The target is ribosomal-protein-alanine N-acetyltransferase from Insolitispirillum peregrinum.

Target sequence: MAGNFVPMSPMTDADQTPDQTIATTAHAPLLAAIHGEAFADPWDSAAFVALLNDPTNSALLFAQDGEPVGFILCRLVLDEAEIITIATRPCCQRQGWGRRMITSMTASLRAGGAATLFLEVADDNSAAQALYEQGGFQTVGRRKGYYPPHHAGERARDALVMSLAL

Starting binder sequence: MKLLEEYELIGNPGLTKIQIWQDDDGRLYLVYVFNGRRYVYDYDPDDDQANMDSVSSLPLKDQGKIRRFLFSFALHNR

Backbone model:
């Protein structure tokens, strides 16, 4: 049952969540399109099909006024979860969607038995680090030279590995 | 041998470092430091079970840290 979520329950009239959807392989082209807008070296639709076919992986897709905003894709093995990728379309960035997506996914991961959530963040991304710390994440490691440099000729950038107890 | 990726664990008892190395023939190796000792195993990005068998004597929480590291490495080097 790895990767299974408790489905959203639409059984109460007051319980609506129009801005998030459990992503399936049918959404893979859309996830790839969003990823391509957000990343310089994006993954294609076939990669997302493969990821979503793995029962340990799960994704939530977010929309506002019927327009896709972003998604978060996670893996849960035993009681440890990790963010595989999280992407917000450029037009929607810096509007708090990253926090909203993590909060929603955390609820699903906890229901699935996760005790810890891990993520990686560039060590020069102070704003994201502060946001994650405010959310209760703590730094637990460093990946040396994990990200390509911002510009050719610069040093590769480290990633901080952060964890949140769930 | 060329170091491809290194993860330093902060404040973790026992396991303190995980690395991927590549030799001149393109073969990959999983290296970790546990209780100050360095361990070296073949790494096969297409055989998760074999890779995890190499670390099965470690505490379960450290096995999880290596599993997560290897998954991220494979994903970023697809």
């Amino acid at each position: 049952m790895a990767g299974n979520f408790v489905p959203m329950s639409p059984m109460t009239d007051a319980d609506q969540t129009p801005d998030q959807t459990i992503a399936t392989t049918a959404h893979a082209p859309l996830l790839a399109a969003i990823h391509g807008e957000a990343f310089a070296d994006p993954w294609d639709s076939a990669a997302f099909v493969a990821l979503l076919n793995d029962p340990t992986n799960s994704a939530l897709l977010f929309a506002q006024d019927g327009e896709p905003v972003g998604f978060i894709l996670c893996r849960l093995v035993l009681d440890e979860a990790e963010i595989i990728t999280i992407a917000t379309r450029p037009c929607c960035q810096r509007q708090g969607w990253g926090r909203r997506m993590i909060t929603s996914m955390t609820a699903s991961l906890r229901a699935g038995g996760a005790a810890t959530l891990f993520l990686e963040v560039a060590d020069d991304n102070s704003a994201a680090q502060a946001l994650y710390e405010q959310g209760g994440f703590q730094t637990v490691g460093r990946r040396k030279g994990y990200y390509p440099p911002h510009h050719a000729g610069e040093r590769a950038r480290d990633a901080l590995v952060m964890s949140l107890a769930l | 041998m060329k170091l491809l990726e290194e993860y330093e664990l902060i404040g973790n008892p026992g396991l303190t470092k995980i690395q991927i190395w590549q030799d001149d023939d393109g073969r990959l190796y999983l290296v970790y430091v546990f209780n100050g000792r360095r361990y070296v195993y073949d790494y096969d990005p297409d055989d998760d079970q074999a890779n995890m068998d190499s670390v099965s004597s470690l505490p379960l929480k450290d096995q999880g840290k290596i599993r997560r590291f290897l998954f991220s490495f494979a994903l970023h080097n697809r």

All the structures and outcomes here are computed predictions, and none has been checked by experiment.

Q: Does the variant with binder substitutions Glu8Phe and Leu75Gln still hold onto the target as well as the starting design?

A: No, it is predicted to hold on far less well, and it finds no reliable pose. In the starting design, Glu8 pairs its backbone with the target's Arg142 and forms a salt bridge with Lys144, while Leu75 rests on the target's Trp43. Losing either the charge or the nonpolar contact could be responsible.

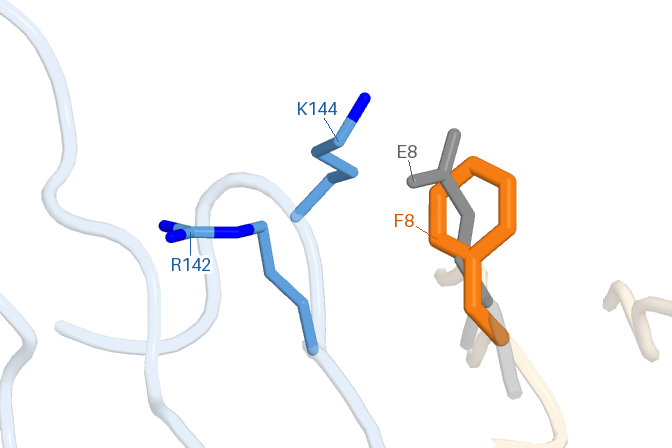
Glu8Phe overlaid on the earlier pose near Arg142 and Lys144, with the old side chain gray, the new one orange and target residues blue. Throughout, dashed lines are the polar contacts of just the one model drawn; a bond that most other predictions lack is treated as absent in the text.

Q: Is predicted binding diminished in the Glu5Gln, Glu6Gln, Glu8Arg variant?

A: Yes, predicted binding is greatly diminished, with no dependable placement. These glutamates on the binder's first strand form salt bridges with the target's Arg143 and Lys144. Removing them and adding a positive charge probably suits this basic patch poorly.

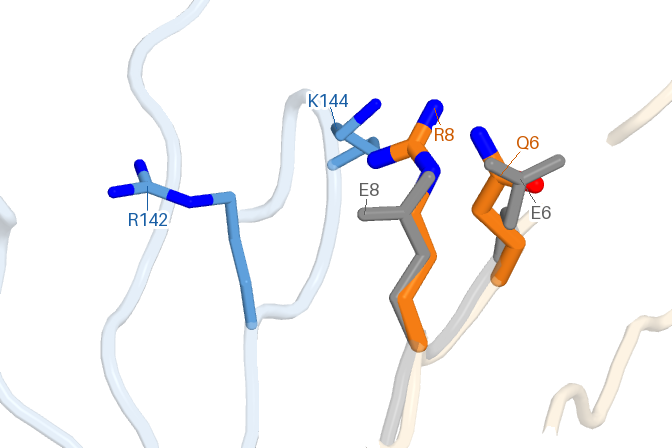
Glu8Arg and Glu6Gln overlaid on the earlier pose, beside the target's Arg142 and Lys144.

Q: Is the Glu5Asp, Val33Ile, Asn35Asp variant predicted to bind less well than the starting design?

A: No; better binding is predicted. The shorter Asp5 keeps the salt bridge to the target's Arg143 but gives up Glu5's contact with Tyr146. Binder positions 33 and 35 make no lasting target contact before or after, so the contacts leave the gain unexplained. This variant becomes the current lead.

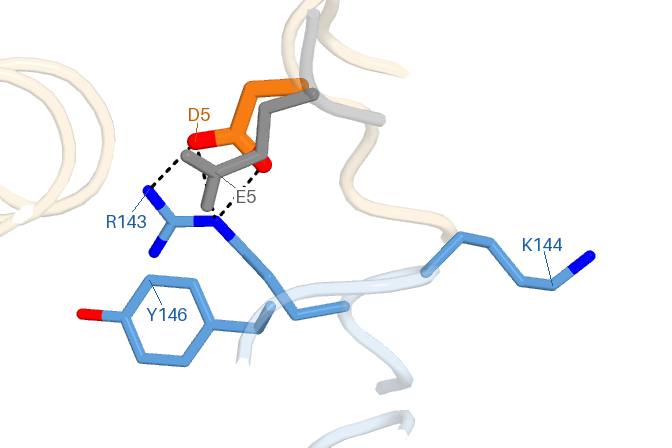
Glu5Asp with the target's Arg143, Lys144 and Tyr146.

Q: Is the Glu8Trp, Arg67Glu, Phe71Tyr variant expected to keep, gain or lose binding?

A: It is expected to lose a great deal, and its position on the target is uncertain. Glu8's salt bridge is again removed. In the binder's second helix, the substitutions also alter Arg67, which lies against the target's Val77, and Phe71, which sits on Arg75, Glu82 and Ile84.

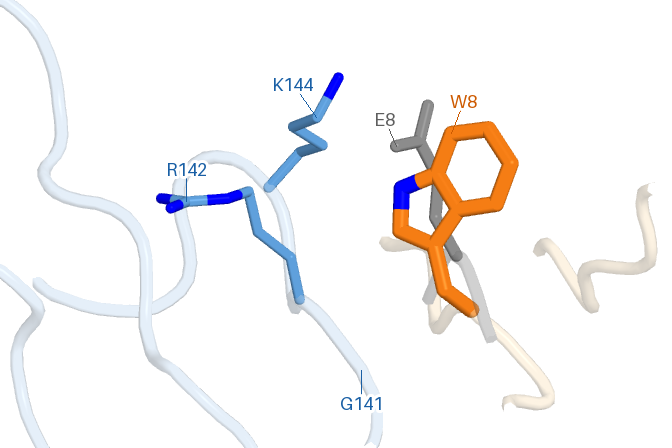
Glu8Trp overlaid on the earlier pose, near the target's Gly141, Arg142 and Lys144.

Q: Gain, loss or no change from Ile10Thr, Gly64Tyr and Phe71Tyr?

A: A predicted loss. Thr10, in a binder loop, keeps the backbone hydrogen bond to the target's Val140 but loses Gly141. Tyr64 reaches the target's Leu78, and Tyr71 trades contact with Glu82 for a hydrogen bond to Asn57. The binder's Arg67 also leaves Val77. The new contacts apparently fail to repay the lost packing.

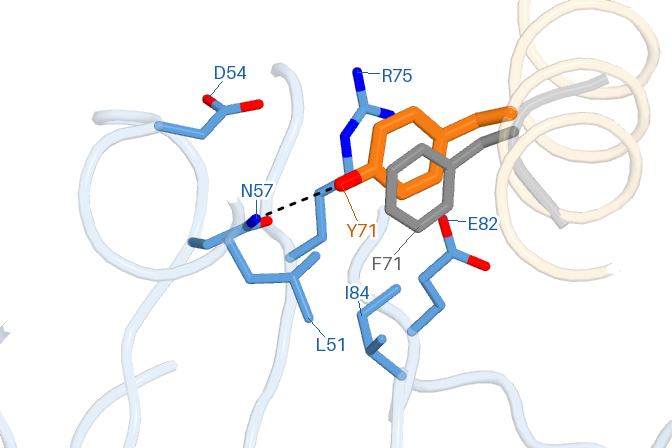
Phe71Tyr among the target's Asn57, Arg75, Glu82 and Ile84.

Q: Do Asp5Phe, Glu6Arg and Glu8Asp leave predicted binding better or worse than in the current lead?

A: Much worse, by prediction, with no credible pose. Phe5 cannot replace Asp5's salt bridge to the target's Arg143, and Arg6 puts a positive charge where Glu6 lay against Lys144. Asp8 stays acidic but has a shorter reach. Poorer charge matching is a plausible cause.

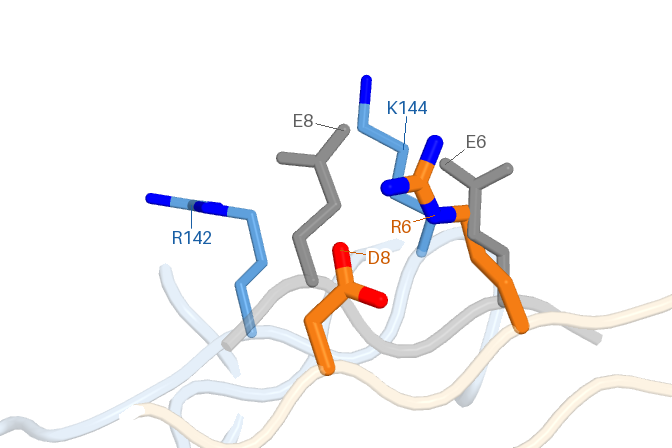
Glu8Asp and Glu6Arg with the target's Arg142 and Lys144.

Q: Does the Glu6Lys, Tyr7His, Glu8Ser variant hold on as well as the current lead?

A: No, its modelled hold is far weaker, and no pose can be trusted. Two acids beside the target's Lys144 disappear, one turning positive. Tyr7, which spreads over the target's Gly141, Arg142, Arg143 and Val161, gives way to a smaller ring. Both charge and packing may suffer.

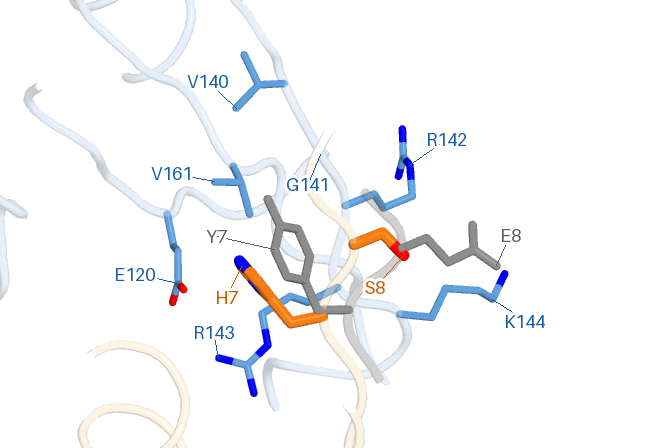
Tyr7His and Glu8Ser beside the target's Gly141 to Lys144 and Val161.

Q: Is computed binding diminished in the Arg68Ser, Phe71Glu variant?

A: Yes, sharply in the prediction, which leaves the binder without a settled position. In the current lead, Arg68 forms a salt bridge with the target's Glu80 and lies against Glu82 and Phe118. Serine offers neither the charge nor the length, and a glutamate replacing Phe71 could be repelled by the target's Glu82.

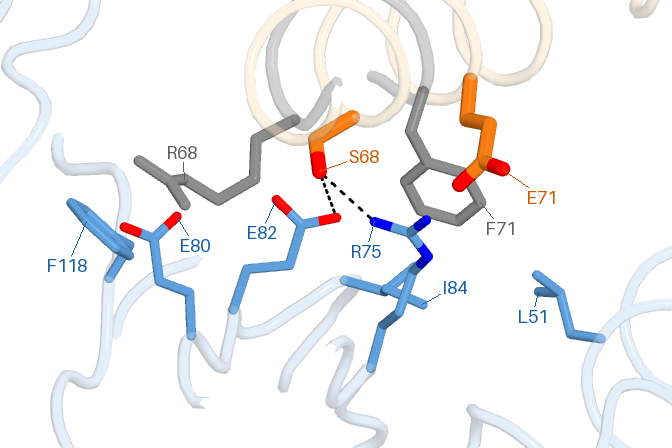
Arg68Ser and Phe71Glu with the target's Arg75, Glu80, Glu82, Ile84 and Phe118.

Q: Is weaker binding expected from Glu6Asp, Lys61Tyr and Phe71His?

A: Yes, weaker binding is predicted. Asp6 preserves Glu6's contacts, but Tyr61 forfeits Lys61's salt bridges to the target's Asp79 and Glu80. His71 hydrogen-bonds to the target's Arg75 and Glu82 while losing Ile84. Elsewhere, the binder's Ser72 gains hydrogen bonds, but Glu8 loses its salt bridge and Lys17 nears the target's like-charged Lys144. Extra hydrogen bonds seem insufficient compensation.

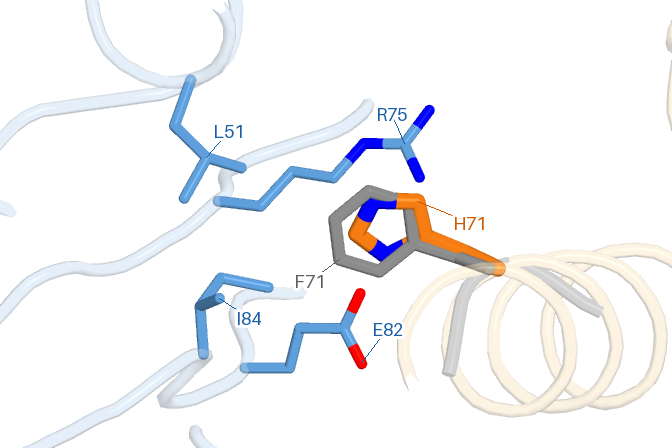
Phe71His with the target's Leu51, Arg75, Glu82 and Ile84.

Q: Should we expect the Asp5Arg, Arg68Met, Ser72Tyr variant to keep, gain or lose binding?

A: Expect a heavy loss, with no convincing pose. Arg5 would face the target's Arg143 with a like charge, and Met68 cannot form a salt bridge with Glu80. Tyrosine may also crowd the spot where the small Ser72 hydrogen-bonds to that same Arg143.

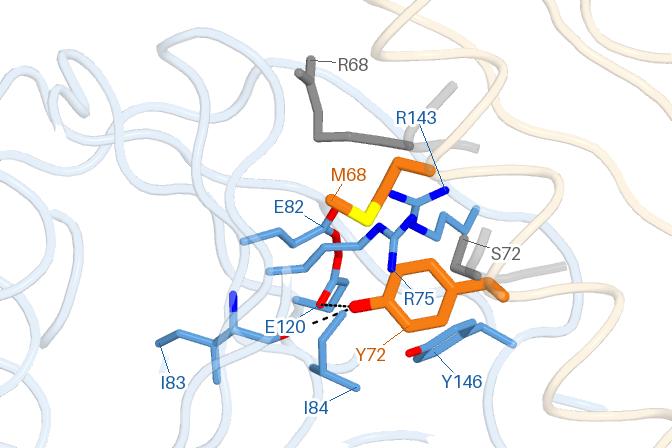
Ser72Tyr and Arg68Met near the target's Glu82, Glu120, Arg143 and Tyr146.

Q: Gain, loss or no change from Phe69Glu and Leu75Met?

A: A large computed loss, with the docking left unresolved. Phe69 lies against the target's Arg143 and hydrogen-bonds to it through the backbone, while Leu75 meets the target's Trp43. An acid near arginine and a methionine near tryptophan both sound reasonable, so side-chain shape may matter here, though the two effects cannot be separated.

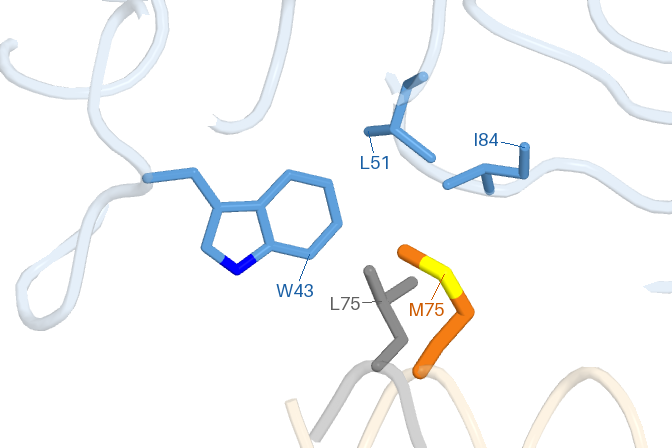
Leu75Met overlaid on the earlier pose, near the target's Trp43, Leu51 and Ile84.

Q: Tell me whether Ile10Phe and Tyr41Glu leave modelled binding better or worse.

A: Better, according to the prediction. Phe10 keeps the contacts with the target's Val140 and Gly141 and extends to Thr139 and Arg142. Binder position 41 has no persistent target contact either way, and Glu8's salt bridge drops out. Broader packing might help, but neither substitution is tested alone. This variant becomes the current lead.

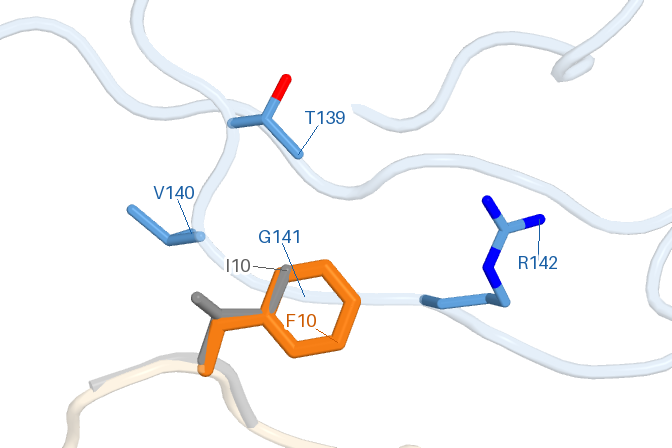
Ile10Phe against the target's Thr139, Val140, Gly141 and Arg142.

Q: Does the Phe10Ile, Lys65Asn, Ala74Lys variant still hold on as well?

A: Yes, and it is predicted to hold even better. Restoring Ile10 gives up the target's Thr139 and Arg142, while the binder's Glu6 gains packing against Lys144. Helix positions 65 and 74 make no regular target contact before or after. The contacts hardly explain the gain, but the ring at position 10 appears dispensable. This variant is now the current lead.

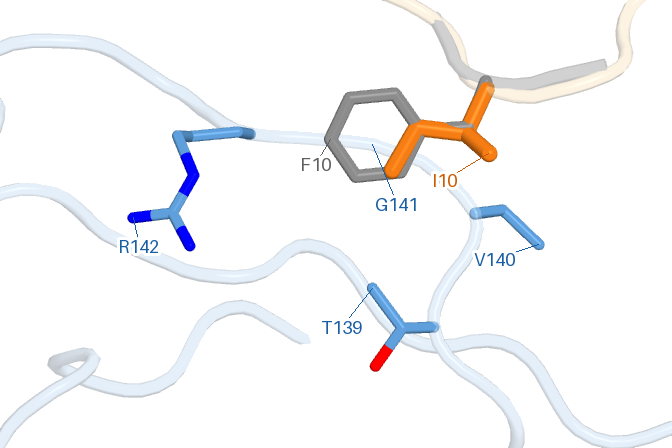
Phe10Ile beside the target's Thr139, Val140, Gly141 and Arg142.

Q: Is predicted binding diminished in the Arg68Trp, Ser72Asn, His76Phe variant?

A: Yes, modelled binding is severely diminished, and no clear pose emerges. Tryptophan cannot reproduce Arg68's salt bridge to the target's Glu80. Ser72 and His76, which both touch the target's Tyr146, also become larger, so crowding may contribute.

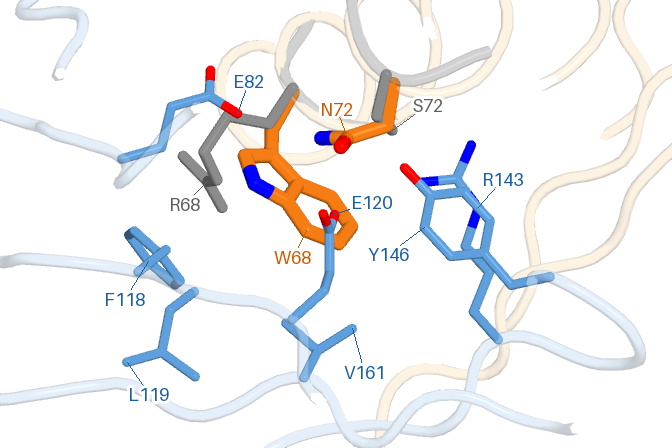
Arg68Trp and Ser72Asn overlaid on the earlier pose, near the target's Glu82, Phe118, Arg143 and Tyr146.

Q: Would the Tyr7Leu, Leu75Asn, His76Arg variant be expected to bind less well than the current lead?

A: Yes, weaker binding is expected. Leu7 still covers the target's Gly141 to Arg143 but misses Val161. Asn75 exchanges packing on the target's Trp43 for a backbone hydrogen bond. Arg76 adds a hydrogen bond to the target's Tyr146 backbone, and the binder's Asn77 reaches Asp41. Again, polar gains seem not to offset lost nonpolar contact.

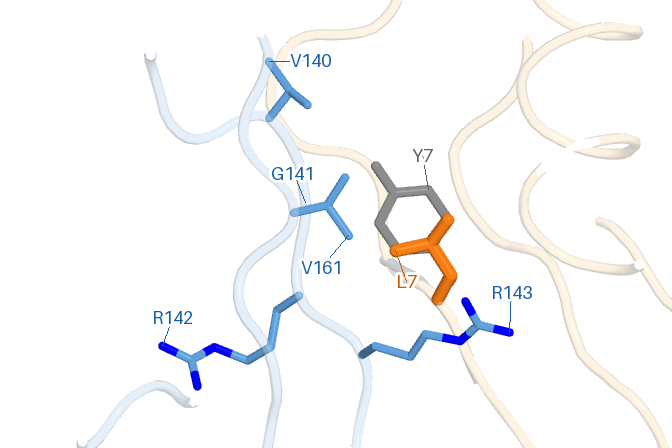
Tyr7Leu with the target's Gly141, Arg142, Arg143 and Val161.

Q: Is the Asp5Asn, Arg67Glu, Phe69Leu variant expected to keep, gain or lose binding?

A: It is predicted to lose binding. Asn5 reduces the salt bridge with the target's Arg143 to a hydrogen bond, and Leu69 still touches that arginine but loses the backbone hydrogen bond. Glu67 swaps the target's Val77 for a salt bridge with Arg75, and the binder's Ser72 slips off Tyr146. The looser grip around Arg143 may outweigh the new charge pair.

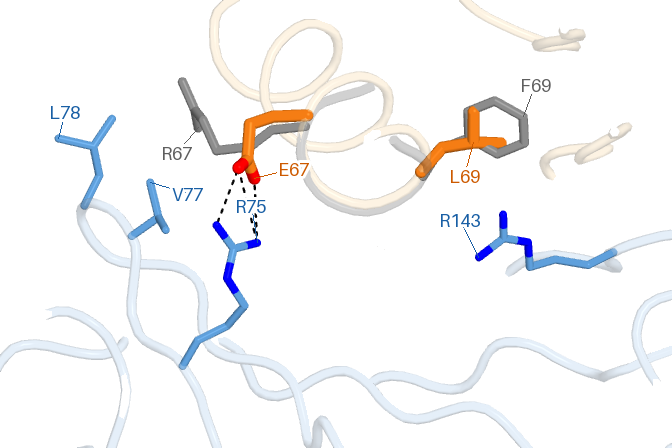
Arg67Glu and Phe69Leu with the target's Arg75, Val77, Leu78 and Arg143.

Q: Gain, loss or no change from Asp5Trp, Glu8Asp and Phe73Asp?

A: A steep predicted loss, with no well-defined complex. Trp5 removes the acid facing the target's Arg143, and Asp8 shortens the one facing Lys144. Phe73 only grazes Arg143, so replacing it might matter more to the binder's own fold.

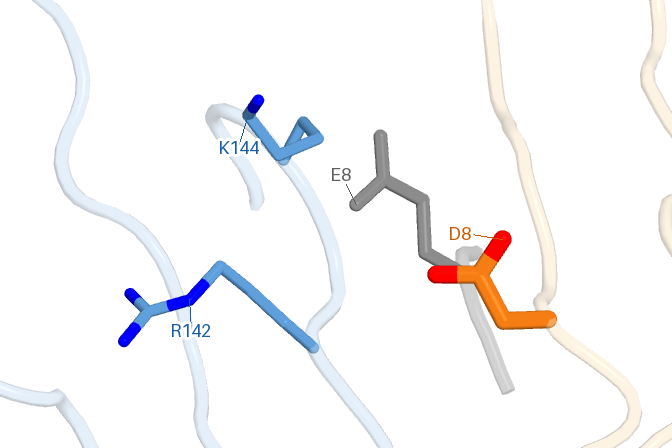
Glu8Asp overlaid on the earlier pose, beside the target's Arg142 and Lys144.

Q: Do Tyr7Glu and Ser72Pro leave computed binding better or worse?

A: Worse, as modelled, and the binder shifts on the target. Glu7 gains a salt bridge with the target's Arg143 but abandons Gly141, Arg142 and Val161. Pro72 loses serine's contacts with the target's Arg143 and Tyr146 and may distort the helix. The binder's Phe73 now meets Trp43 and Leu51, but His76 leaves Tyr146 and Lys74 approaches the like-charged Arg143.

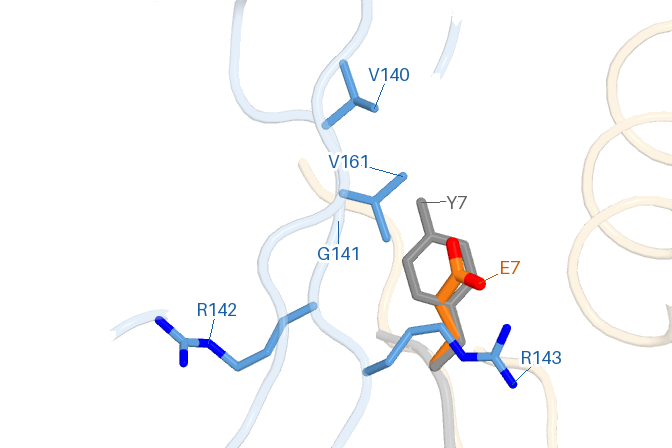
Tyr7Glu near the target's Gly141, Arg142, Arg143 and Val161.

The best design overall is the lead produced by Phe10Ile, Lys65Asn and Ala74Lys. It differs from the start by Glu5Asp, Val33Ile, Asn35Asp, Tyr41Glu, Lys65Asn and Ala74Lys, and it is predicted to bind far better, with a confidently modelled interface. Only position 5 among these steadily touches the target, so direct contacts explain little of the improvement.

Final binder sequence: MKLLDEYELIGNPGLTKIQIWQDDDGRLYLVYIFDGRRYVEDYDPDDDQANMDSVSSLPLKDQGNIRRFLFSFKLHNR

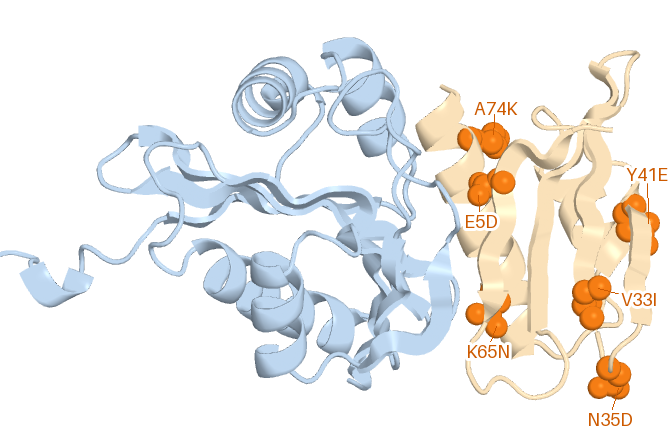
The final complex, with the target pale blue, the binder pale orange and side chains that differ from the start as orange spheres.

What, then, does this target want? Because substitutions always come in groups, each preference is an inference. The predictions favor a binder strand and loop that pair backbones with the target's Val140, Arg142 and Lys144. That stretch does best with acids at positions 5, 6 and 8 beside the target's Arg143 and Lys144, a broad Tyr7 reaching Val161, and isoleucine or phenylalanine at 10.

On the helix, the predictions favor Arg68 against the target's Glu80, Glu82 and Phe118, Lys61 near Asp79 and Glu80, and Arg67 on Val77. They also favor Phe69 on the target's Arg143, Phe71 on Arg75 and Ile84, a small Ser72 and His76 beside Tyr146, and Leu75 on Trp43. They argue against adding positive charge to the strand, putting bulk or proline at 72, trading nonpolar packing for polar contacts, and replacing Glu8 or Arg68, since every variant that changes either is predicted to bind far worse.